Researcher: The target is a Chytriomycetaceae protein containing a calcium/calmodulin-dependent protein kinase II association domain.

Target sequence: MSPQPAQKKQKTDTDTMNAEQQTVLNANKNLLEAAVSGDWATYASLVSPELTCFEAEAGCHLVKGLDFHNDNPVNPVVTFLSVDKTAALVAYCHSEISETRIWTRSSSTSNDWKNVHFQRGSGKL

Starting minibinder: MLLDNSKEELLFVLEILARQLKFMYEQYEDLINSGADPEKIKEYKENIEFMEEIYDRILEEYESA

The predicted pose of the binder on its target:
């Protein structure tokens, strides 16, 4: 019965994640931290040049630099989209916002995860 | 096939994706009705189709779990 209380640095899902899931979750965390801190060099290094995004409040168009001050995701789910684990989806909610991000890497053993798509919407609709 | 996610986790992802797709379908209709640029409408539909493929992939995993 030890569900850790959800906090901005919650590690409960990390305790149950395998190492491969953790690599893409770490890339997702690094991207979110870079966006919050304005480290655009790091952000760009984690994003595909062909990134597409959708946000409910921005009218469903590509918005670079839209500044949502999100705390760390709570209870993220990582699921692989291919058998060789070169494509992954990260899904999470925080407060009243939901987000999905799709990541790809060049091989099943590389760490060159790139964000190729994200969508942000309401977590309560 | 993959044993990395529980059925509950996959259902959570599917619920989010379904809500996102519903929003995208509504915005697509609004773009058409407002007379938006045909290339923007086409690009939006391609993104819907991409997200539908993702949904179907997760659904397959859910049904296999």
């Amino acid at each position: 019965m030890s569900p850790q209380p959800a906090q901005k640095k919650q590690k409960t899902d990390t305790d149950t994640m395998n190492a491969e899931q953790q690599t893409v979750l770490n890339a997702n965390k690094n991207l979110l931290e870079a966006a919050v801190s304005g480290d655009w060099a790091t952000y760009a290094s984690l994003v595909s040049p062909e990134l597409t995004c959708f946000e409910a409040e921005a009218g469903c168009h590509l918005v670079k630099g839209l500044d949502f001050h999100n705390d760390n995701p709570v209870n993220p789910v990582v699921t692989f989209l291919s058998v060789d684990k070169t494509a992954a989806l990260v899904a999470y909610c925080h407060s009243e916002i939901s987000e999905t991000r799709i990541w790809t890497r060049s091989s099943s053993t590389s760490n060159d995860w790139k964000n190729v798509h994200f969508q942000r919407g309401s977590g309560k609709l | 096939m993959l044993l990395d996610n529980s059925k509950e986790e996959l259902l959570f992802v599917l619920e989010i994706l379904a809500r996102q797709l519903k929003f995208m379908y509504e915005q697509y209709e609004d773009l058409i009705n407002s007379g938006a640029d045909p290339e923007k409408i086409k690009e939006y539909k391609e993104n819907i189709e991409f997200m539908e493929e993702i949904y179907d992939r997760i659904l397959e995993e859910y049904e296999s779990a």

Modeller: All structures and binding effects here are computed predictions, not experimental findings.

Researcher: Binder Met24, in helix 1, rests against target Phe54 and Gln119; Lys40, in helix 2, has no lasting contact. Would Met24 to Leu with Lys40 to Leu hurt binding?

Modeller: No, it is predicted to help, and this becomes the working design. Leu24 keeps only target Gln119, Leu40 stays free, and binder Asn47 gains hydrogen bonds to target His117 and Gln119. Those bonds may explain the gain, but neither change can be credited alone.

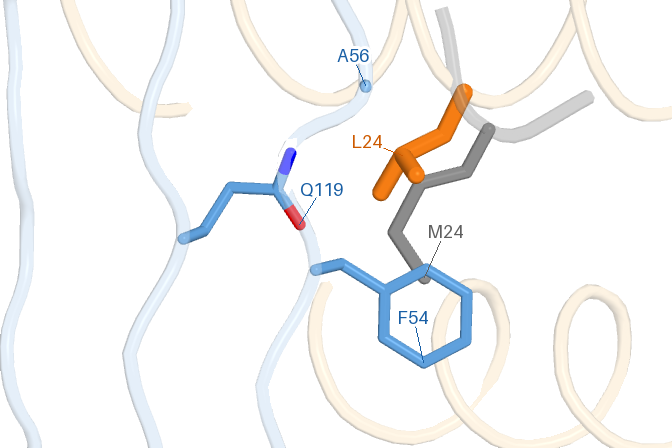
Met24 to Leu near target Phe54, Ala56 and Gln119, with the old side chain gray, the new orange and target residues blue. The close-ups each come from a single predicted structure, whose polar contacts are dashed; the discussion ignores those that don't recur across predictions.

Researcher: Binder Phe12 touches target Val77, Tyr92 and Cys93, Phe23 touches target Ala56, and Phe50 touches target Ile102 and His117. How would changing all three to Tyr affect the interaction?

Modeller: It is predicted to strengthen it, so all three stay. Tyr12 loses target Tyr92 but hydrogen-bonds to the Cys93 backbone, Tyr23 only grazes target Gln119, and Tyr50 keeps its partners. Adding a polar bond while retaining ring packing may be what helps.

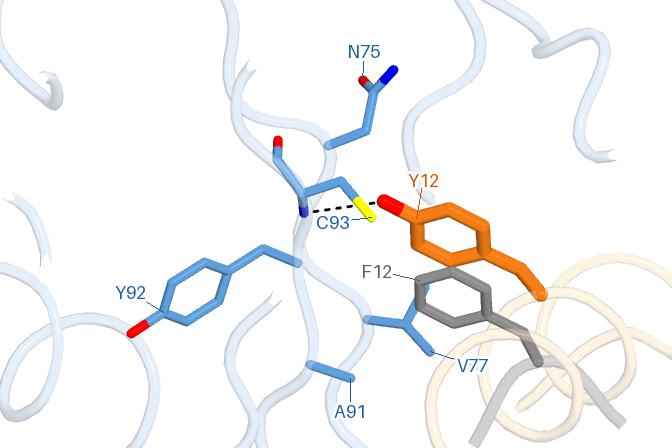
Phe12 to Tyr near target Val77, Tyr92 and Cys93.

Researcher: Binder Leu10 grazes target Thr79, and Met51 lies against target Gln119. Which binds more tightly, the working design or a variant with Leu10 to Ala and Met51 to Trp?

Modeller: The working design, by prediction, so it stands. Trp51 spreads across target Thr100, Ile102, His117, Phe118 and Gln119, but Ala10 makes no steady contact, and binder Val13 and Ile58 lose some packing. Either change could be responsible.

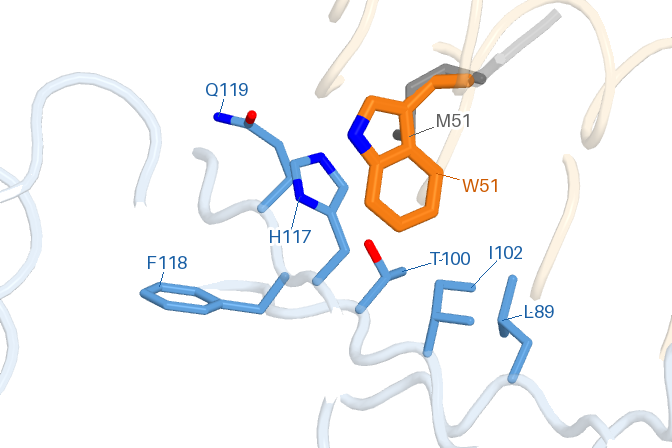
Met51 to Trp near target Thr100, Ile102, His117, Phe118 and Gln119.

Researcher: Neither Ser6, in the binder's opening loop, nor Glu61, in helix 2, holds onto the target. Is Ser6 to Thr with Glu61 to Gln harmful or helpful?

Modeller: Helpful, the predictions say, and both carry forward. Thr6 remains free, Gln61 hydrogen-bonds to the backbone of target Phe80, and binder Leu2 gains target Ser82. Glutamine can donate a hydrogen bond, but simply removing glutamate's charge might also contribute.

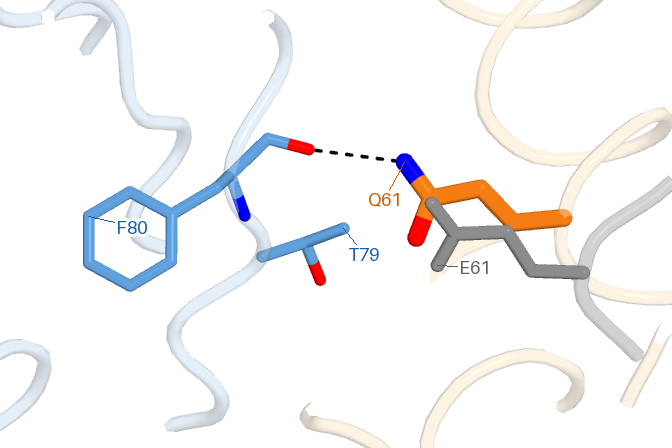
Glu61 to Gln near target Thr79 and Phe80.

Researcher: Binder Leu2 nestles against target Phe80, Ser82, Val83 and Lys85. In helix 1, Ile16 covers target Ala91, Tyr92 and Cys93, while Leu17 skims target Leu89 and Thr100. After Leu2 to Met, Ile16 to Leu and Leu17 to Phe, does the binder attach better?

Modeller: No, predicted attachment is far worse, and the changes are dropped. No reliable pose emerges. The new shapes may fit the target's strands poorly, but no single change can be blamed.

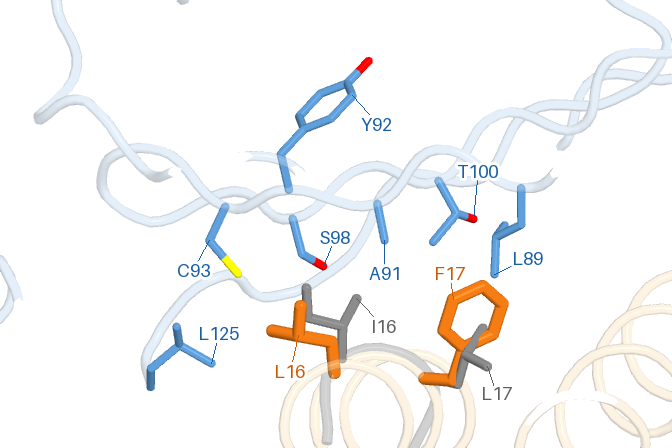
Ile16 to Leu and Leu17 to Phe, overlaid on the earlier pose near target Leu89, Ala91, Tyr92, Cys93 and Thr100.

Researcher: Binder Met51, in helix 2, touches target Gln119. Would Met51 to Trp alone hurt?

Modeller: No, it is expected to help, and it is kept. Trp51 again spans target Thr100, Ile102 and His117 through Gln119, its broad ring probably covering these strands better. That points to Leu10 to Ala as the earlier liability, although the working design has changed since.

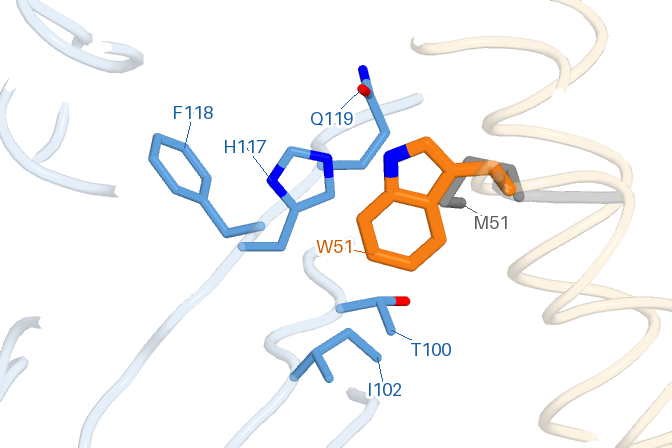
Met51 to Trp near target Thr100, Ile102, His117, Phe118 and Gln119.

Researcher: Binder Arg19 hydrogen-bonds to the backbone of target Lys124 and leans on Leu125 beside it; binder Leu40 is free. How would Arg19 to Gln with Leu40 to Ala affect the interaction?

Modeller: The modelled interaction strengthens, so both stay. Gln19 only brushes the target's tail and Ala40 stays free, while binder Glu15 meets target Leu125 and binder Arg57 bonds to the backbone of target Leu81. The benefit may be indirect.

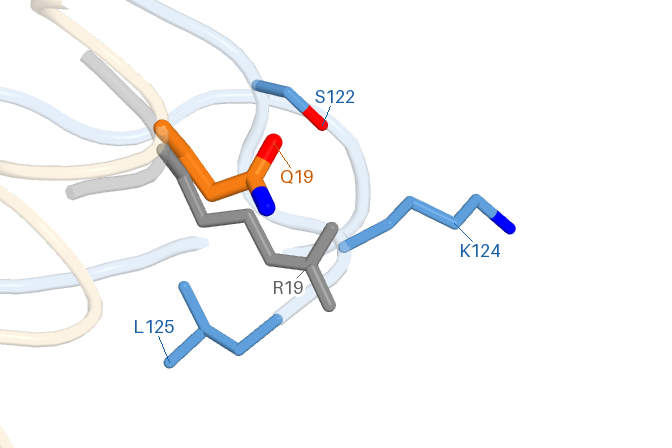
Arg19 to Gln near target Ser122, Lys124 and Leu125.

Researcher: Binder Leu2 lies along target Phe80 through Val83 and Lys85, Glu9 meets target Val77, and Leu10 grazes target Thr79. Which binds more tightly, the working design or a variant with Leu2 to Thr, Glu9 to Phe and Leu10 to Ile?

Modeller: The working design, by a wide predicted margin. The variant cannot be placed with confidence and is discarded. Threonine may not match leucine's shape, or phenylalanine may crowd its neighbors.

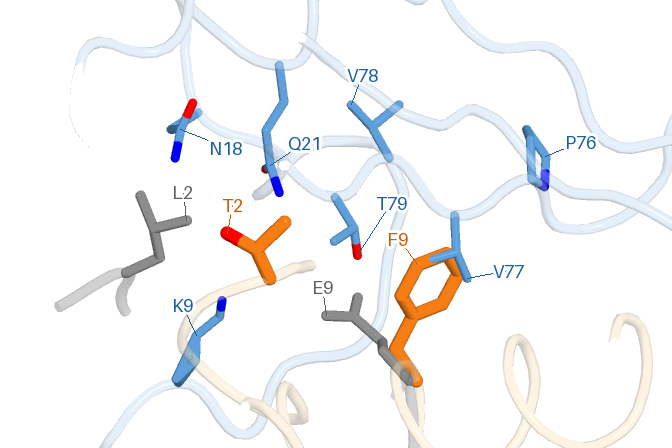
Glu9 to Phe and Leu2 to Thr, overlaid on the earlier pose near target Val77, Val78 and Thr79.

Researcher: Binder Gln61 bonds to the backbone of target Phe80. Is Gln61 to Leu harmful or helpful?

Modeller: Neither, by prediction, so Gln61 stays. Leu61 lightly touches target Thr79 and Phe80, and binder Leu2 loses some packing. The hydrogen bond seems dispensable.

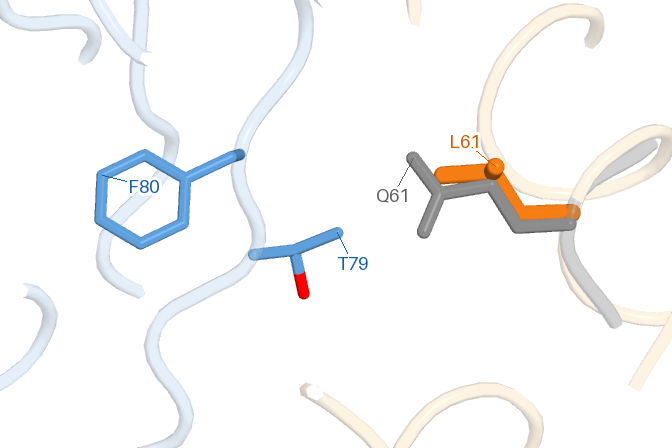
Gln61 to Leu near target Thr79 and Phe80.

Researcher: Asn5, in the binder's loop, hydrogen-bonds to target Thr79 and the Val78 backbone. After Asn5 to Tyr, does the binder attach better?

Modeller: No, it is expected to attach far less well, so Asn5 remains. There is no dependable pose, but a bulky ring probably cannot reproduce the short amide's bonds to that strand.

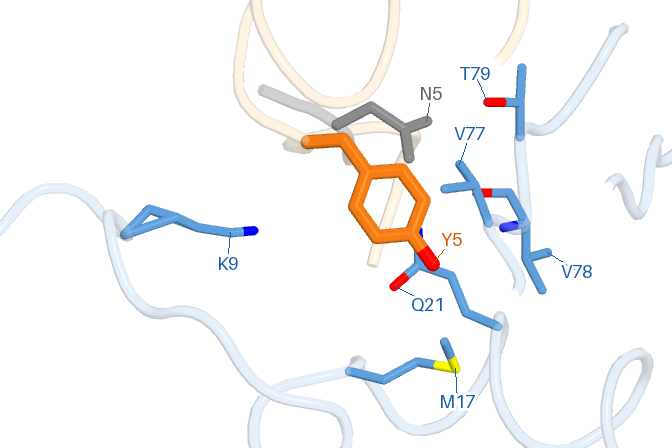
Asn5 to Tyr, overlaid on the earlier pose near target Gln21, Val78 and Thr79.

Researcher: Binder Leu10 skims target Thr79, and Tyr44, in helix 2, has no steady partner. Would Leu10 to Phe with Tyr44 to Arg hurt?

Modeller: Yes, it's predicted to hurt badly, and neither is kept. Phe10 finds no partner, while Arg44 forms a salt bridge with target Glu50. The binder shifts, losing some Leu2 packing and Asp4's salt bridge to target Lys85, which may outweigh the new pairing.

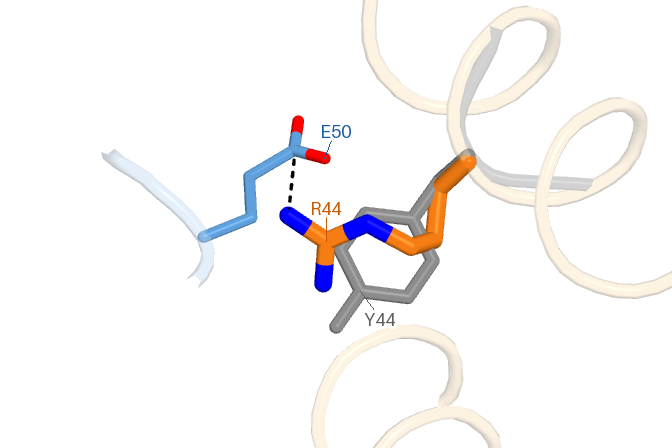
Tyr44 to Arg near target Glu50, with the old binder overlaid on the new pose.

Researcher: Binder Ala40 makes no lasting contact. How would Ala40 to Glu affect the interaction?

Modeller: The computed interaction weakens greatly, so Ala40 stays. The pose moves, yet Glu40 has no partner either, leaving the contacts uninformative. Binder Glu43 already sits near target Glu57 in the working design, so more negative charge might add repulsion.

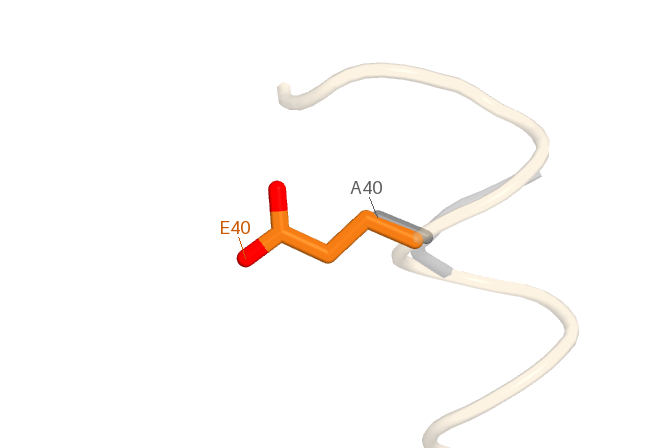
Ala40 to Glu, with the old binder overlaid on the new pose and no target residue close enough to draw.

Researcher: Binder Glu9, early in helix 1, rests against target Val77. Which binds more tightly, the working design or the Glu9 to Gly variant?

Modeller: The predictions strongly favor the working design, so Glu9 remains. The variant has no trustworthy pose. Glycine offers target Val77 no side chain, and its flexibility may loosen the helix.

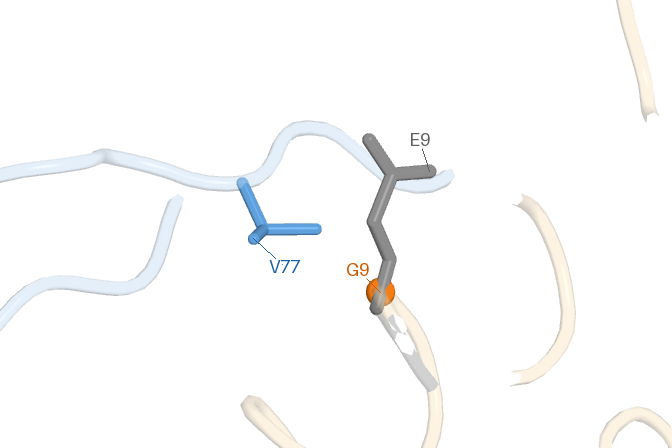
Glu9 to Gly, overlaid on the earlier pose near target Val77.

Researcher: Binder Leu24 touches target Gln119, Ala40 is free, and Arg57 bonds to the backbone of target Leu81. Is combining Leu24 to Thr, Ala40 to Lys and Arg57 to Val harmful or helpful?

Modeller: Harmful, by prediction, so none is kept. Thr24 switches to target Phe54, Lys40 stays free, and Val57 touches target Leu81 without the bond. Binder Val13 and Leu17 also lose packing, so helix 1 may sit less snugly.

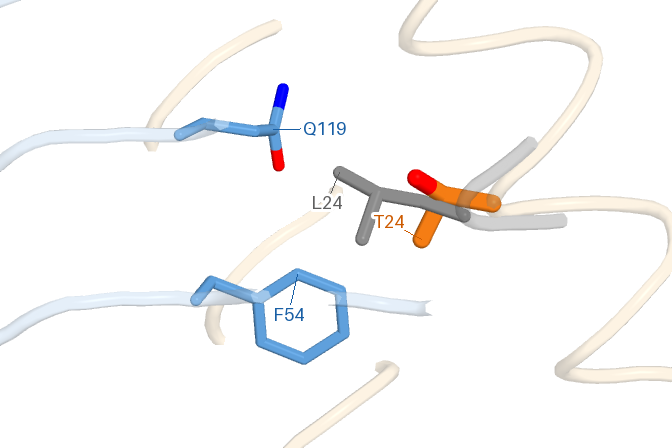
Leu24 to Thr near target Phe54 and Gln119.

Researcher: Binder Leu2 lines the target loop around Ser82, Tyr44 is free, and Trp51 covers target Thr100, Ile102 and His117 through Gln119. After Leu2 to Ile, Tyr44 to Val and Trp51 to Tyr, does the binder attach better?

Modeller: No, predicted attachment is much weaker, and all three are dropped. Ile2 loses target Leu81 and Lys85, while Val44 meets target Phe54. Tyr51 hydrogen-bonds to target Thr100 and His117 but gives up Ile102 and Phe118. The new bonds may not repay the lost packing.

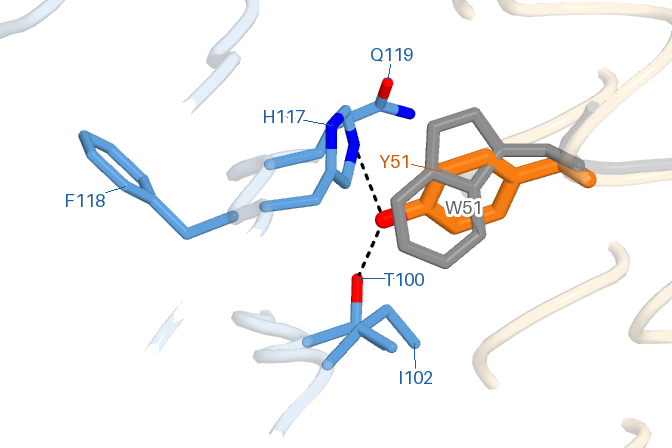
Trp51 to Tyr near target Thr100, Ile102, His117, Phe118 and Gln119.

Researcher: Binder Ile58, in helix 2, sits against target Thr79 and Leu89. Would Ile58 to Leu hurt?

Modeller: Yes, it's predicted to hurt, so Ile58 stays. Leu58 keeps target Thr79 but loses Leu89. The two side chains are the same size, so their branching probably matters.

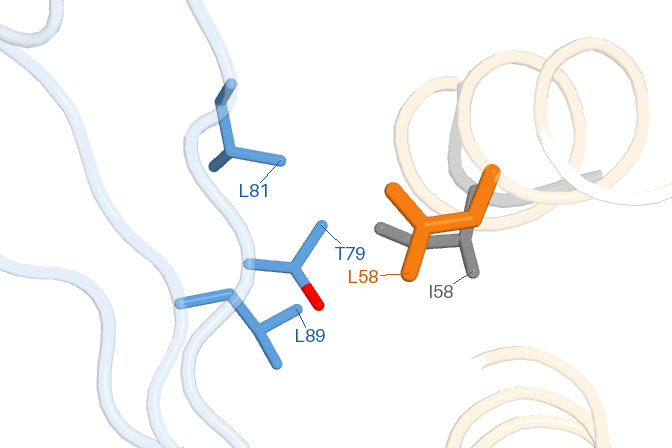
Ile58 to Leu near target Thr79, Leu81 and Leu89.

Researcher: Which design is best overall?

Modeller: The working design, predicted to bind far better than the start, with a confidently modelled interface. It carries Ser6 to Thr, Phe12 to Tyr, Arg19 to Gln, Phe23 to Tyr, Met24 to Leu, Lys40 to Ala, Phe50 to Tyr, Met51 to Trp and Glu61 to Gln.

Final minibinder: MLLDNTKEELLYVLEILAQQLKYLYEQYEDLINSGADPEAIKEYKENIEYWEEIYDRILEQYESA

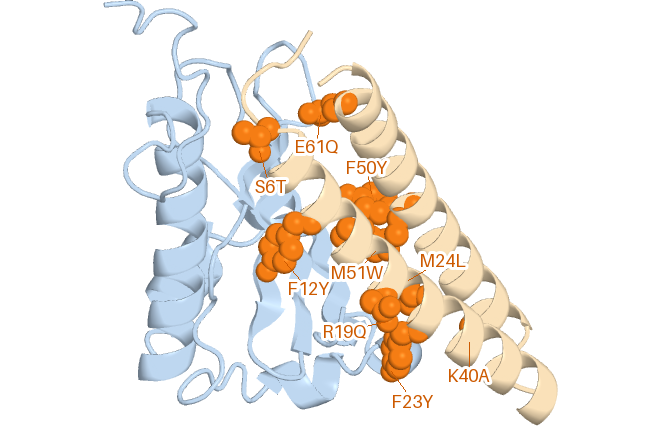
The whole final complex, with the target pale blue, the binder pale orange and side chains that differ from the start as orange spheres.

Researcher: What does this target want from a binder?

Modeller: The predictions favor well-fitted hydrophobic side chains over the target's strands, most clearly the binder's broad Trp51 and beta-branched Ile58, alongside Tyr12, Val13, Ile16 and Tyr50. In the binder's opening loop, they favor Leu2 for packing, acidic Asp4 beside target Lys85, and the short amide of Asn5 against target Val78 and Thr79. Binder Gln20 and Asn47 supply hydrogen bonds around target Gln119, while binder position 61 accepts either uncharged glutamine or leucine. They argue against tyrosine at binder position 5, glycine at 9, glutamate at 40 and leucine at 58, and against adding polar contacts at the expense of established packing.